Client: The target is an HTH LytTR-type domain-containing protein from Sporanaerobium hydrogeniformans: MTTKNKQLQVAVSRILYADYQDRCVCIHLKDCTVPVSGSFATLCGLLGPYPQFQPCFKGVLVNLKEVRELGGDSLVLKNGERLPVSRRLQRQVQQQRLSLAEGSLRGEWL

The starting design is an antibody Fv: VH: EVQLVESGGGLVQPGGSLRLSCAASGFTFRRYALNWVRQAPGKGLEWVGFIGTKLFNYTTEYSTSVKGRFTISRDNSKNTLYLQMNSLRAEDTAVYYCARAENGSQLTFWGQGTLVTVSS VL: DIQMTQSPSSLSASVGDRVTITCRASSSVYTFHWYQQKPGKAPKLLIYDADELYSGVPSRFSGSGSGTDYTLTISSLQPEDFATYYCQQYKDDLITFGQGTKLEIK

Computed backbone of the complex, before any changes:
Amino acid sequence: MTTKNKQLQVAVSRILYADYQDRCVCIHLKDCTVPVSGSFATLCGLLGPYPQFQPCFKGVLVNLKEVRELGGDSLVLKNGERLPVSRRLQRQVQQQRLSLAEGSLRGEWL
Amino acid sequence: EVQLVESGGGLVQPGGSLRLSCAASGFTFRRYALNWVRQAPGKGLEWVGFIGTKLFNYTTEYSTSVKGRFTISRDNSKNTLYLQMNSLRAEDTAVYYCARAENGSQLTFWGQGTLVTVSS
Amino acid sequence: DIQMTQSPSSLSASVGDRVTITCRASSSVYTFHWYQQKPGKAPKLLIYDADELYSGVPSRFSGSGSGTDYTLTISSLQPEDFATYYCQQYKDDLITFGQGTKLEIK
Repeated sequence: MTTKNKQLQVAVSRILYADYQDRCVCIHLKDCTVPVSGSFATLCGLLGPYPQFQPCFKGVLVNLKEVRELGGDSLVLKNGERLPVSRRLQRQVQQQRLSLAEGSLRGEWL
Repeated sequence: EVQLVESGGGLVQPGGSLRLSCAASGFTFRRYALNWVRQAPGKGLEWVGFIGTKLFNYTTEYSTSVKGRFTISRDNSKNTLYLQMNSLRAEDTAVYYCARAENGSQLTFWGQGTLVTVSS
Repeated sequence: DIQMTQSPSSLSASVGDRVTITCRASSSVYTFHWYQQKPGKAPKLLIYDADELYSGVPSRFSGSGSGTDYTLTISSLQPEDFATYYCQQYKDDLITFGQGTKLEIK
């Protein structure tokens, strides 16, 4: 798992979002989309240690470090792709994104 | 393996209509946005348009050169992408490719194309 | 619409040469990609997101740039690199290709 943990950290930095539709869970990477076995809840649990991952829509978990622009009912990723954002979750997404920016300023500069 | 195979090209008169198909296999079709790209003989690539996934209600966008004349659709139960071309013009003569878009709009897999010739 | 202008339109080079192809966007873009196309074949992705090497692409290919100015470099030209190269931008649900650069091997 130590070697897999290093590979997971590299894969995490390349994850744009994960979603669940039609009983299928997919991780969307910068270069491909990977179907995964298991539940969406299990995937969210595995990504739980990484604060950049935030629910933004039913069955959608976004990497906030990859967000270019957050709107009222959608967001735009740095790659230009749009994701829906539910009105119920919009405020949480905004607050978590701000929290990540504040944490970065208080932490080591890189 | 991922395959995309275009069909339905042929000779058509100006003002006519034609429907192209793109049969997909080797991947979960419904999970990907799909594009049409064309290339006139001896010329460069020209994007025609795309169709998205269910997450965005299968939204479509078109280049200005075809908007209003061309319609992109998909049938996820048949793993097939379509291009309905109406009011065809001589400048629509091209090889038409379908292509699978990745999460950054890069087009990773392409078909071999189908030729559409619009000639009076 | 964003216009994409490639330079040069064509060039000849020898095996082993370092080759540079540039692409300029009329305004800033969200993502930028490079493709290779050989005669009679569909295009192939080389570089995505300006500088990321696509799987299976030889390491002699590299990309750089940001904003409006982007560069594709072949560090040591090989005979199989004879092809036409296209840049692609994406912004606001629209894709635009450059006009192409034809690379001929001397």

How does it sit?

Consultant: All structures and outcomes here are computed, with no affinity measured. Binder residues are marked HC (heavy chain) or LC (light chain) and numbered sequentially along each chain; unmarked residues are the target's.

HC Arg31 forms a salt bridge with Asp19, while HC Arg30 and HC Lys54 pair with Asp22. HC Leu55 and HC Phe56 cover a largely nonpolar patch around Pro84, and HC CDR3 meets the stretch from His28 to Thr33. LC Tyr30 rests against Arg68, Val76 and Gly80, and LC Asp93 pairs with Arg82. Each variant is compared with its parent, the best design so far.

Client: HC Phe56 lies against Arg82, Leu83 and Pro84; HC Asn103 hydrogen-bonds to His28, Thr33 and nearby backbone; HC Gly104 grazes Asn79. Gain, loss or no change from HC F56Y, N103R and G104N?

Consultant: A large predicted loss. No reliable binding pose emerges, so contacts cannot single out a cause.

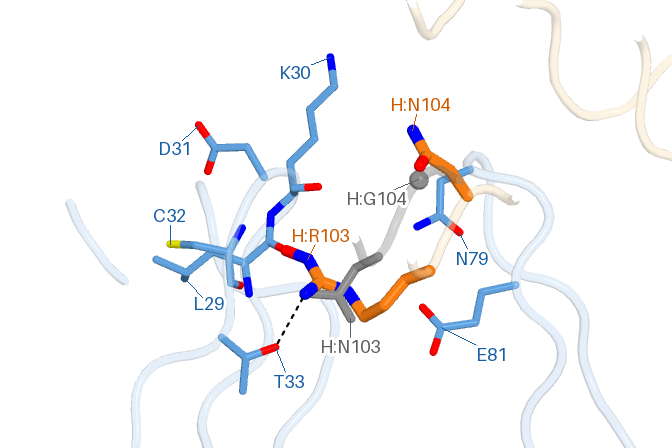
HC N103R and G104N near target Leu29 to Thr33 and Asn79, with old side chains gray, new ones orange and target residues blue. Only one of the repeated predictions is pictured each time, with dashes for its possible hydrogen bonds; a bond that most other predictions lack is treated as absent in the text.

Client: HC Lys54 pairs with Asp22, and HC Phe56 covers Arg82 to Pro84. Is the HC K54I and F56P variant tighter or looser?

Consultant: Looser, by prediction. HC Ile54 touches Gln21 but cannot form the salt bridge, and HC Pro56 only brushes Arg82. Either loss could be responsible.

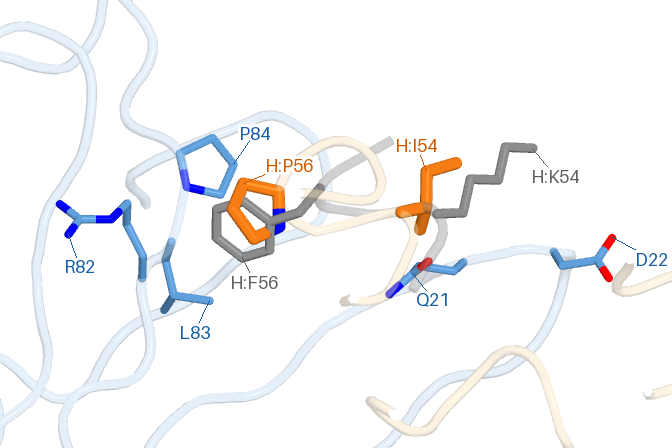
HC F56P and K54I beside target Gln21, Asp22 and Arg82 to Pro84.

Client: HC Arg30 also pairs with Asp22, while HC Glu102 hardly reaches Cys32. Does the HC R30S and E102Q variant retain less affinity?

Consultant: No, it is predicted to hold more, and becomes the parent. HC Ser30 gives up the salt bridge, but HC Gln102 settles against Asp31 and Cys32 and hydrogen-bonds to Thr33. Removing a negative charge near Asp31 may help, though neither replacement is tested alone.

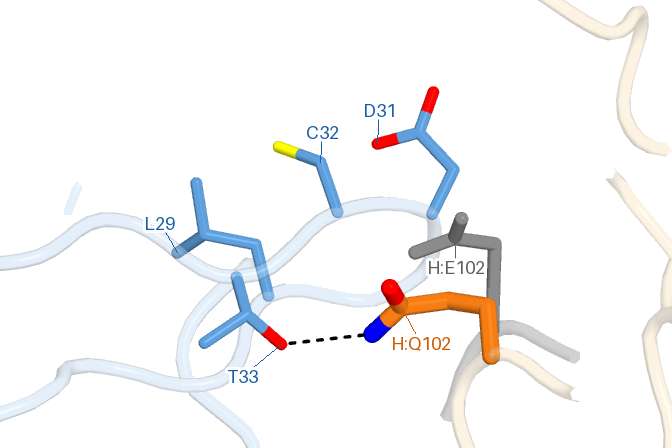
HC E102Q with target Asp31, Cys32 and Thr33.

Client: HC Ser30 skims Asp22, and HC Leu55 contacts Phe57, Val60 and Pro84. Do HC S30L and L55F push affinity up or down?

Consultant: Neither, in the prediction, so the parent stays. HC Leu30 leans on Asp22, and HC Phe55 trades Phe57 for Asp19 and Gln21. The extra bulk seems tolerated without benefit.

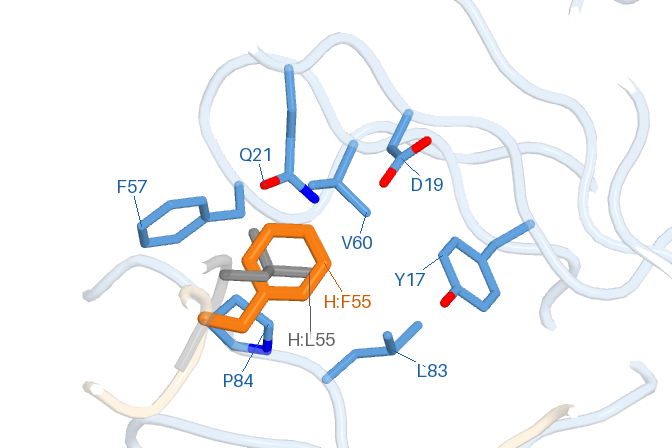
HC L55F among target Asp19, Gln21, Phe57, Val60 and Pro84.

Client: LC Tyr30, in CDR1, now adds hydrogen bonds to Arg68 and Glu69. Framework LC Tyr48 touches Lys30 and Asp31, and LC Ser55 grazes Asp31. Gain or loss from LC Y30Q, Y48L and S55K?

Consultant: A large computed loss. LC Gln30 keeps only Arg68, LC Leu48 only Asp31, and LC Lys55 has no lasting contact. Lost aromatic surface is a plausible cause.

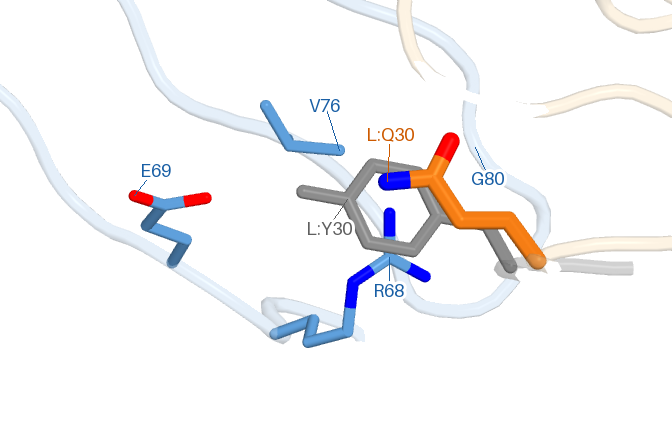
LC Y30Q near target Arg68, Glu69, Val76 and Gly80.

Client: Is LC Y30F alone, removing the hydroxyl near Glu69, tighter or looser?

Consultant: Neither; predicted affinity roughly matches the parent, which stays. The Glu69 hydrogen bond goes, but the ring still covers Arg68, Val76 and Gly80, suggesting the hydroxyl is dispensable.

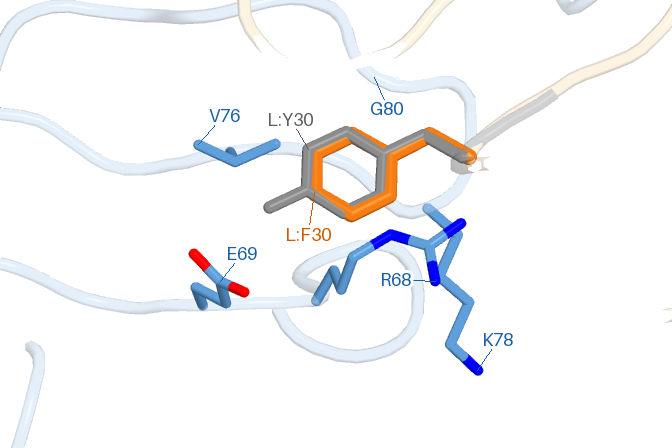
LC Y30F against target Arg68, Val76 and Gly80.

Client: HC Tyr32 brushes Thr33, and LC Tyr90 rests on Gly80. Does the variant with HC Y32L and LC Y90P retain less affinity?

Consultant: Yes, far less is predicted, and no dependable pose remains. Proline might distort LC CDR3, but the HC replacement could also matter.

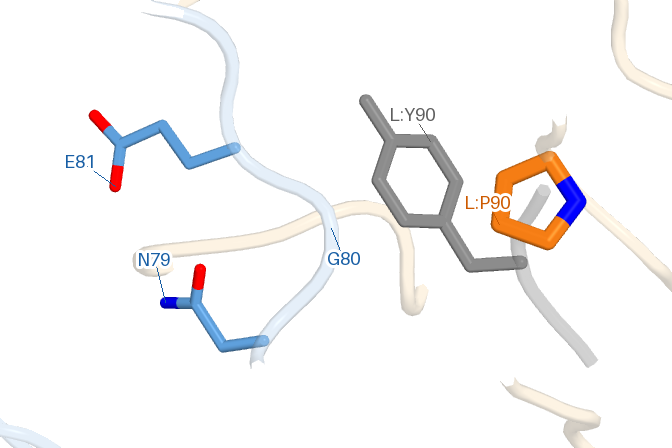
LC Y90P beside target Asn79, Gly80 and Glu81.

Client: LC Tyr48 touches Lys30 and Asp31, and LC Tyr90 touches Gly80. Do LC Y48P and Y90L move affinity up or down?

Consultant: Sharply down, as modelled. LC Leu90 still reaches Gly80, but LC Pro48 loses contact, and HC CDR3 gives up hydrogen bonds to Thr33 and Leu29. These tyrosines may help position that loop.

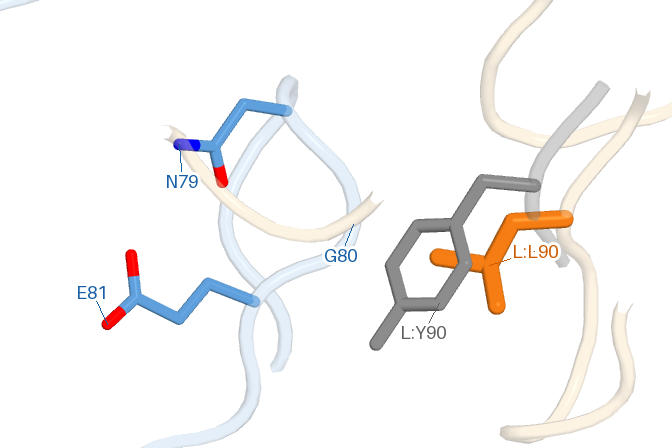
LC Y90L near target Asn79 to Glu81.

Client: HC Asn103 now touches Leu16 and hydrogen-bonds to the backbone of Leu29 and Lys30. Gain, loss or no change from HC N103Q?

Consultant: A large predicted loss. HC Gln103 bonds instead to Cys32, Thr33 and Asn79, while HC Gln102 loses Asp31 and HC Gln106 loses Lys30. The longer side chain probably displaces its neighbors, despite finding hydrogen bonds of its own.

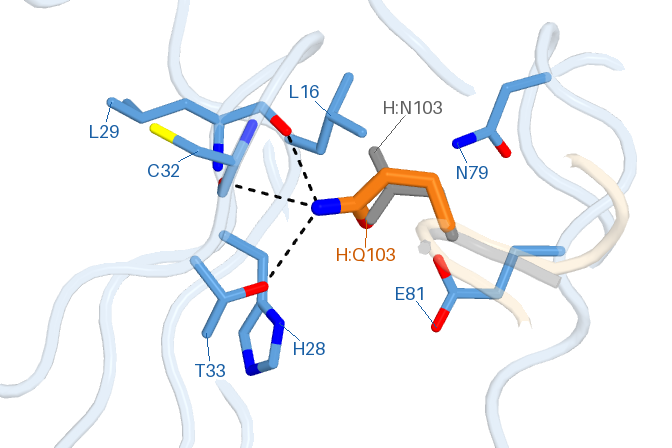
HC N103Q among target Leu16, Leu29, Cys32, Thr33 and Asn79.

Client: HC Gly52 has no stable contact, while HC Asn103 and HC Gln106 both bond to the Lys30 backbone. Is the HC G52R, N103G and Q106M variant tighter or looser?

Consultant: Tighter, by prediction, and it becomes the parent. HC Gly103 skims Asn79 and Glu81, HC Met106 lies against Asp31, and HC Arg52 sits near the like-charged Arg82. Glycine may let the loop settle, but the contacts do not clearly explain the gain or apportion it.

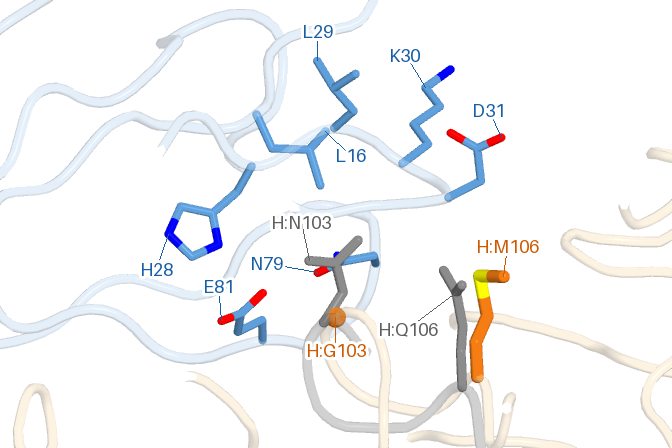
HC N103G and Q106M near target Leu29 to Asp31, Asn79 and Glu81.

Client: HC Arg31 pairs with Asp19 and contacts Gln21, Cys24 and Cys26; LC Thr31 touches Asn79. Does the variant with HC R31Y and LC T31W retain less affinity?

Consultant: Yes, much less is expected, with no credible pose. The lost salt bridge and the bulky tryptophan are both suspects.

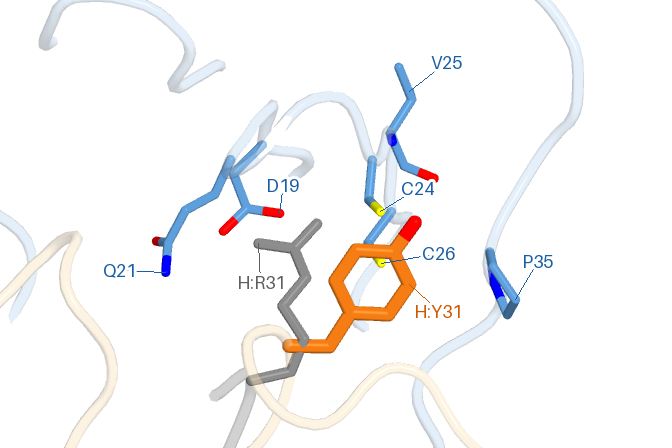
HC R31Y near target Asp19, Gln21, Cys24 and Cys26.

Client: HC Leu55 covers Val60 and Pro84, and HC Gly103 lightly meets Asn79 and Glu81. Up or down with HC L55P and G103S?

Consultant: Far down, as computed. HC Ser103 restores backbone hydrogen bonds to Leu29 and Lys30, but HC Pro55 touches only Gln21. Uncovering the nonpolar patch or losing glycine's flexibility could explain it.

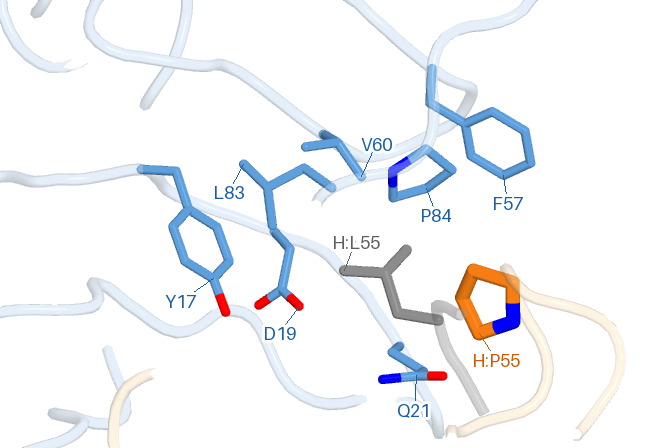
HC L55P with target Gln21, Val60 and Pro84.

Client: HC Tyr32 now rests on Thr33, and HC Gly104 grazes Asn79 and Glu81. Gain or loss from HC Y32R and G104R?

Consultant: A large predicted loss. HC Arg32 scarcely reaches Thr33, and HC Arg104 touches Glu81 without forming a salt bridge. Both charges may be poorly accommodated.

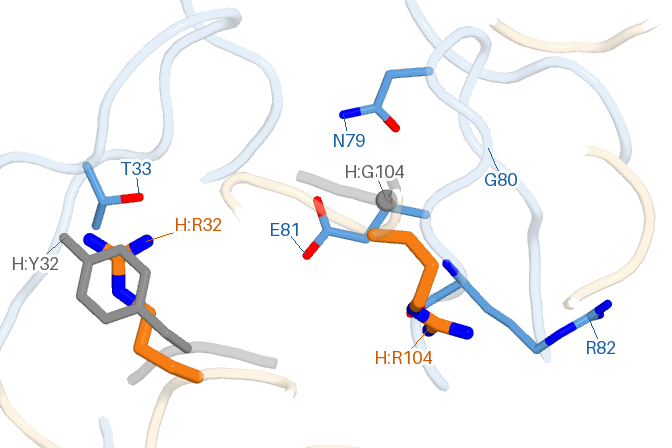
HC G104R and Y32R near target Thr33, Asn79 and Glu81.

Client: HC Lys54 now only skims Gln21 and Asp22, and LC Tyr30 lies against Arg68. Is the variant with HC K54R and LC Y30R tighter or looser?

Consultant: Looser, in the model, although HC Arg54 pairs with Asp22 and LC Arg30 with Glu69. The latter also presses against Arg68, and that repulsion, with the loss of the ring, may outweigh the salt bridges.

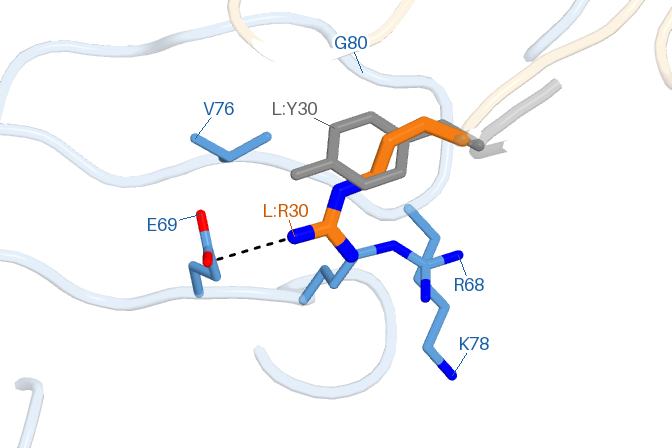
LC Y30R beside target Arg68 and Glu69.

Client: HC Arg31 pairs with Asp19, and HC Phe56 covers Ser74 and Arg82 to Pro84. Does the HC R31Y and F56I variant retain less affinity?

Consultant: No, about the same is predicted, so the parent stays. HC Tyr31 lies against Cys24 and Cys26, and HC Ile56 keeps Arg82 to Pro84. The salt bridge looks expendable, which points to LC T31W in the earlier pairing.

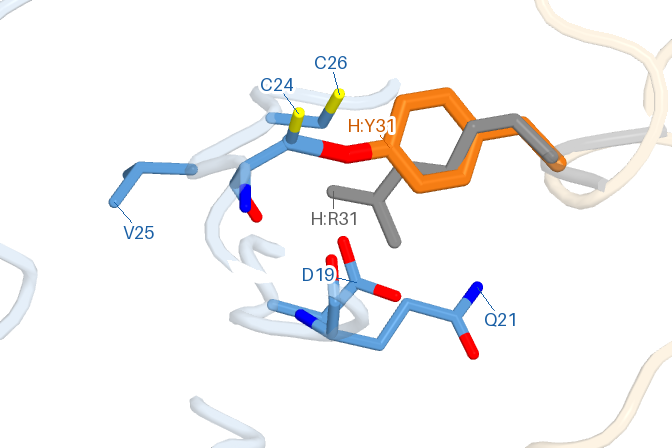
HC R31Y beside target Asp19, Cys24 and Cys26.

Client: HC Gly104 hardly touches Asn79 and Glu81. Does HC G104L alone push affinity up or down?

Consultant: Neither direction, the prediction suggests, and it is not kept. HC Leu104 rests against Glu81. There seems to be room, so bulk here is unlikely to explain the earlier losses by itself.

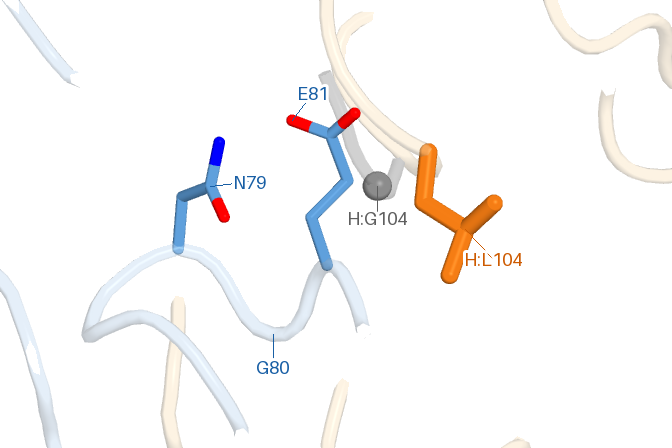
HC G104L near target Asn79 and Glu81.

Client: LC Thr31 sits against Asn79. Gain, loss or no change from LC T31F?

Consultant: A large predicted loss. LC Phe31 reaches Arg68 and Lys78 to Gly80, but LC Tyr30 loses its backbone hydrogen bond to Arg68. The ring probably crowds this spot, as tryptophan may have.

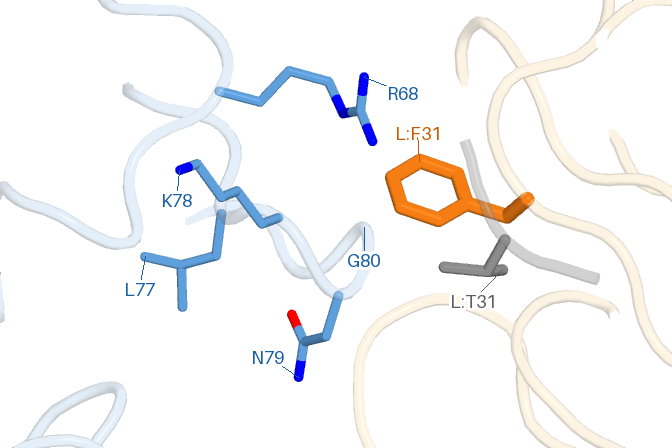
LC T31F among target Arg68, Lys78, Asn79 and Gly80.

Client: LC Tyr30 lies against Arg68 and hydrogen-bonds to it through its own backbone. Is the LC Y30W variant tighter or looser?

Consultant: Tighter, by prediction, and it is kept. LC Trp30 preserves both interactions and also reaches Val76. The broader ring probably covers this surface better.

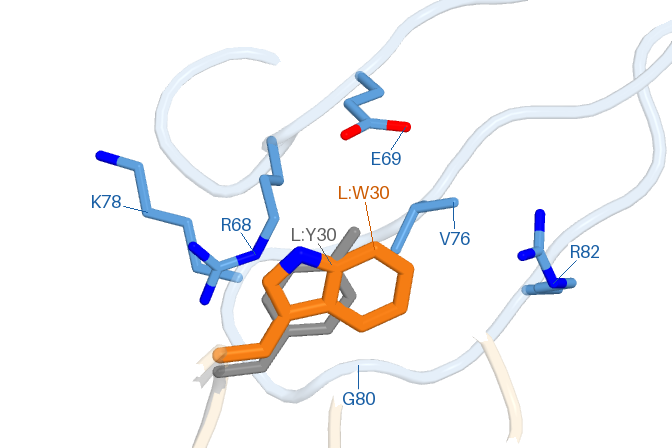
LC Y30W against target Arg68 and Val76.

Client: Which design is best overall?

Consultant: That one, with HC R30S, G52R, E102Q, N103G and Q106M plus LC Y30W. It has a confidently modelled interface and is predicted to bind far better than the start: VH: EVQLVESGGGLVQPGGSLRLSCAASGFTFSRYALNWVRQAPGKGLEWVGFIRTKLFNYTTEYSTSVKGRFTISRDNSKNTLYLQMNSLRAEDTAVYYCARAQGGSMLTFWGQGTLVTVSS VL: DIQMTQSPSSLSASVGDRVTITCRASSSVWTFHWYQQKPGKAPKLLIYDADELYSGVPSRFSGSGSGTDYTLTISSLQPEDFATYYCQQYKDDLITFGQGTKLEIK

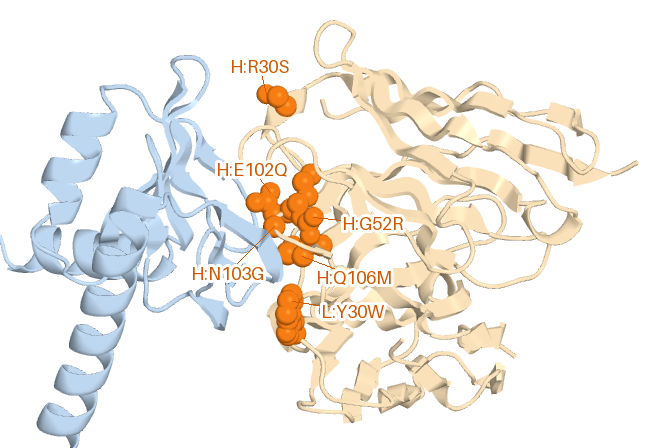
The whole final complex, target pale blue and binder pale orange, with side chains that differ from the start as orange spheres.

Client: What does this target want from a binder?

Consultant: The predictions favor an aromatic at LC 30, preferably tryptophan, against Arg68 and Val76, and sizeable nonpolar side chains at HC 55 and 56 around Pro84. Along Asp31 to Thr33 they favor HC Gln102, Gly103 and Met106, though each arrived with other replacements. The best design also keeps HC Tyr32, LC Tyr48 and LC Tyr90, plus salt bridges from HC Arg31, HC Lys54 and LC Asp93 to Asp19, Asp22 and Arg82.

They disfavor large rings at LC 31, where threonine fits, and glutamine at HC 103. Less certainly, they argue against arginine facing Arg68 and prolines at the contact positions tried. Added contacts can cost predicted affinity when they disturb their neighbors.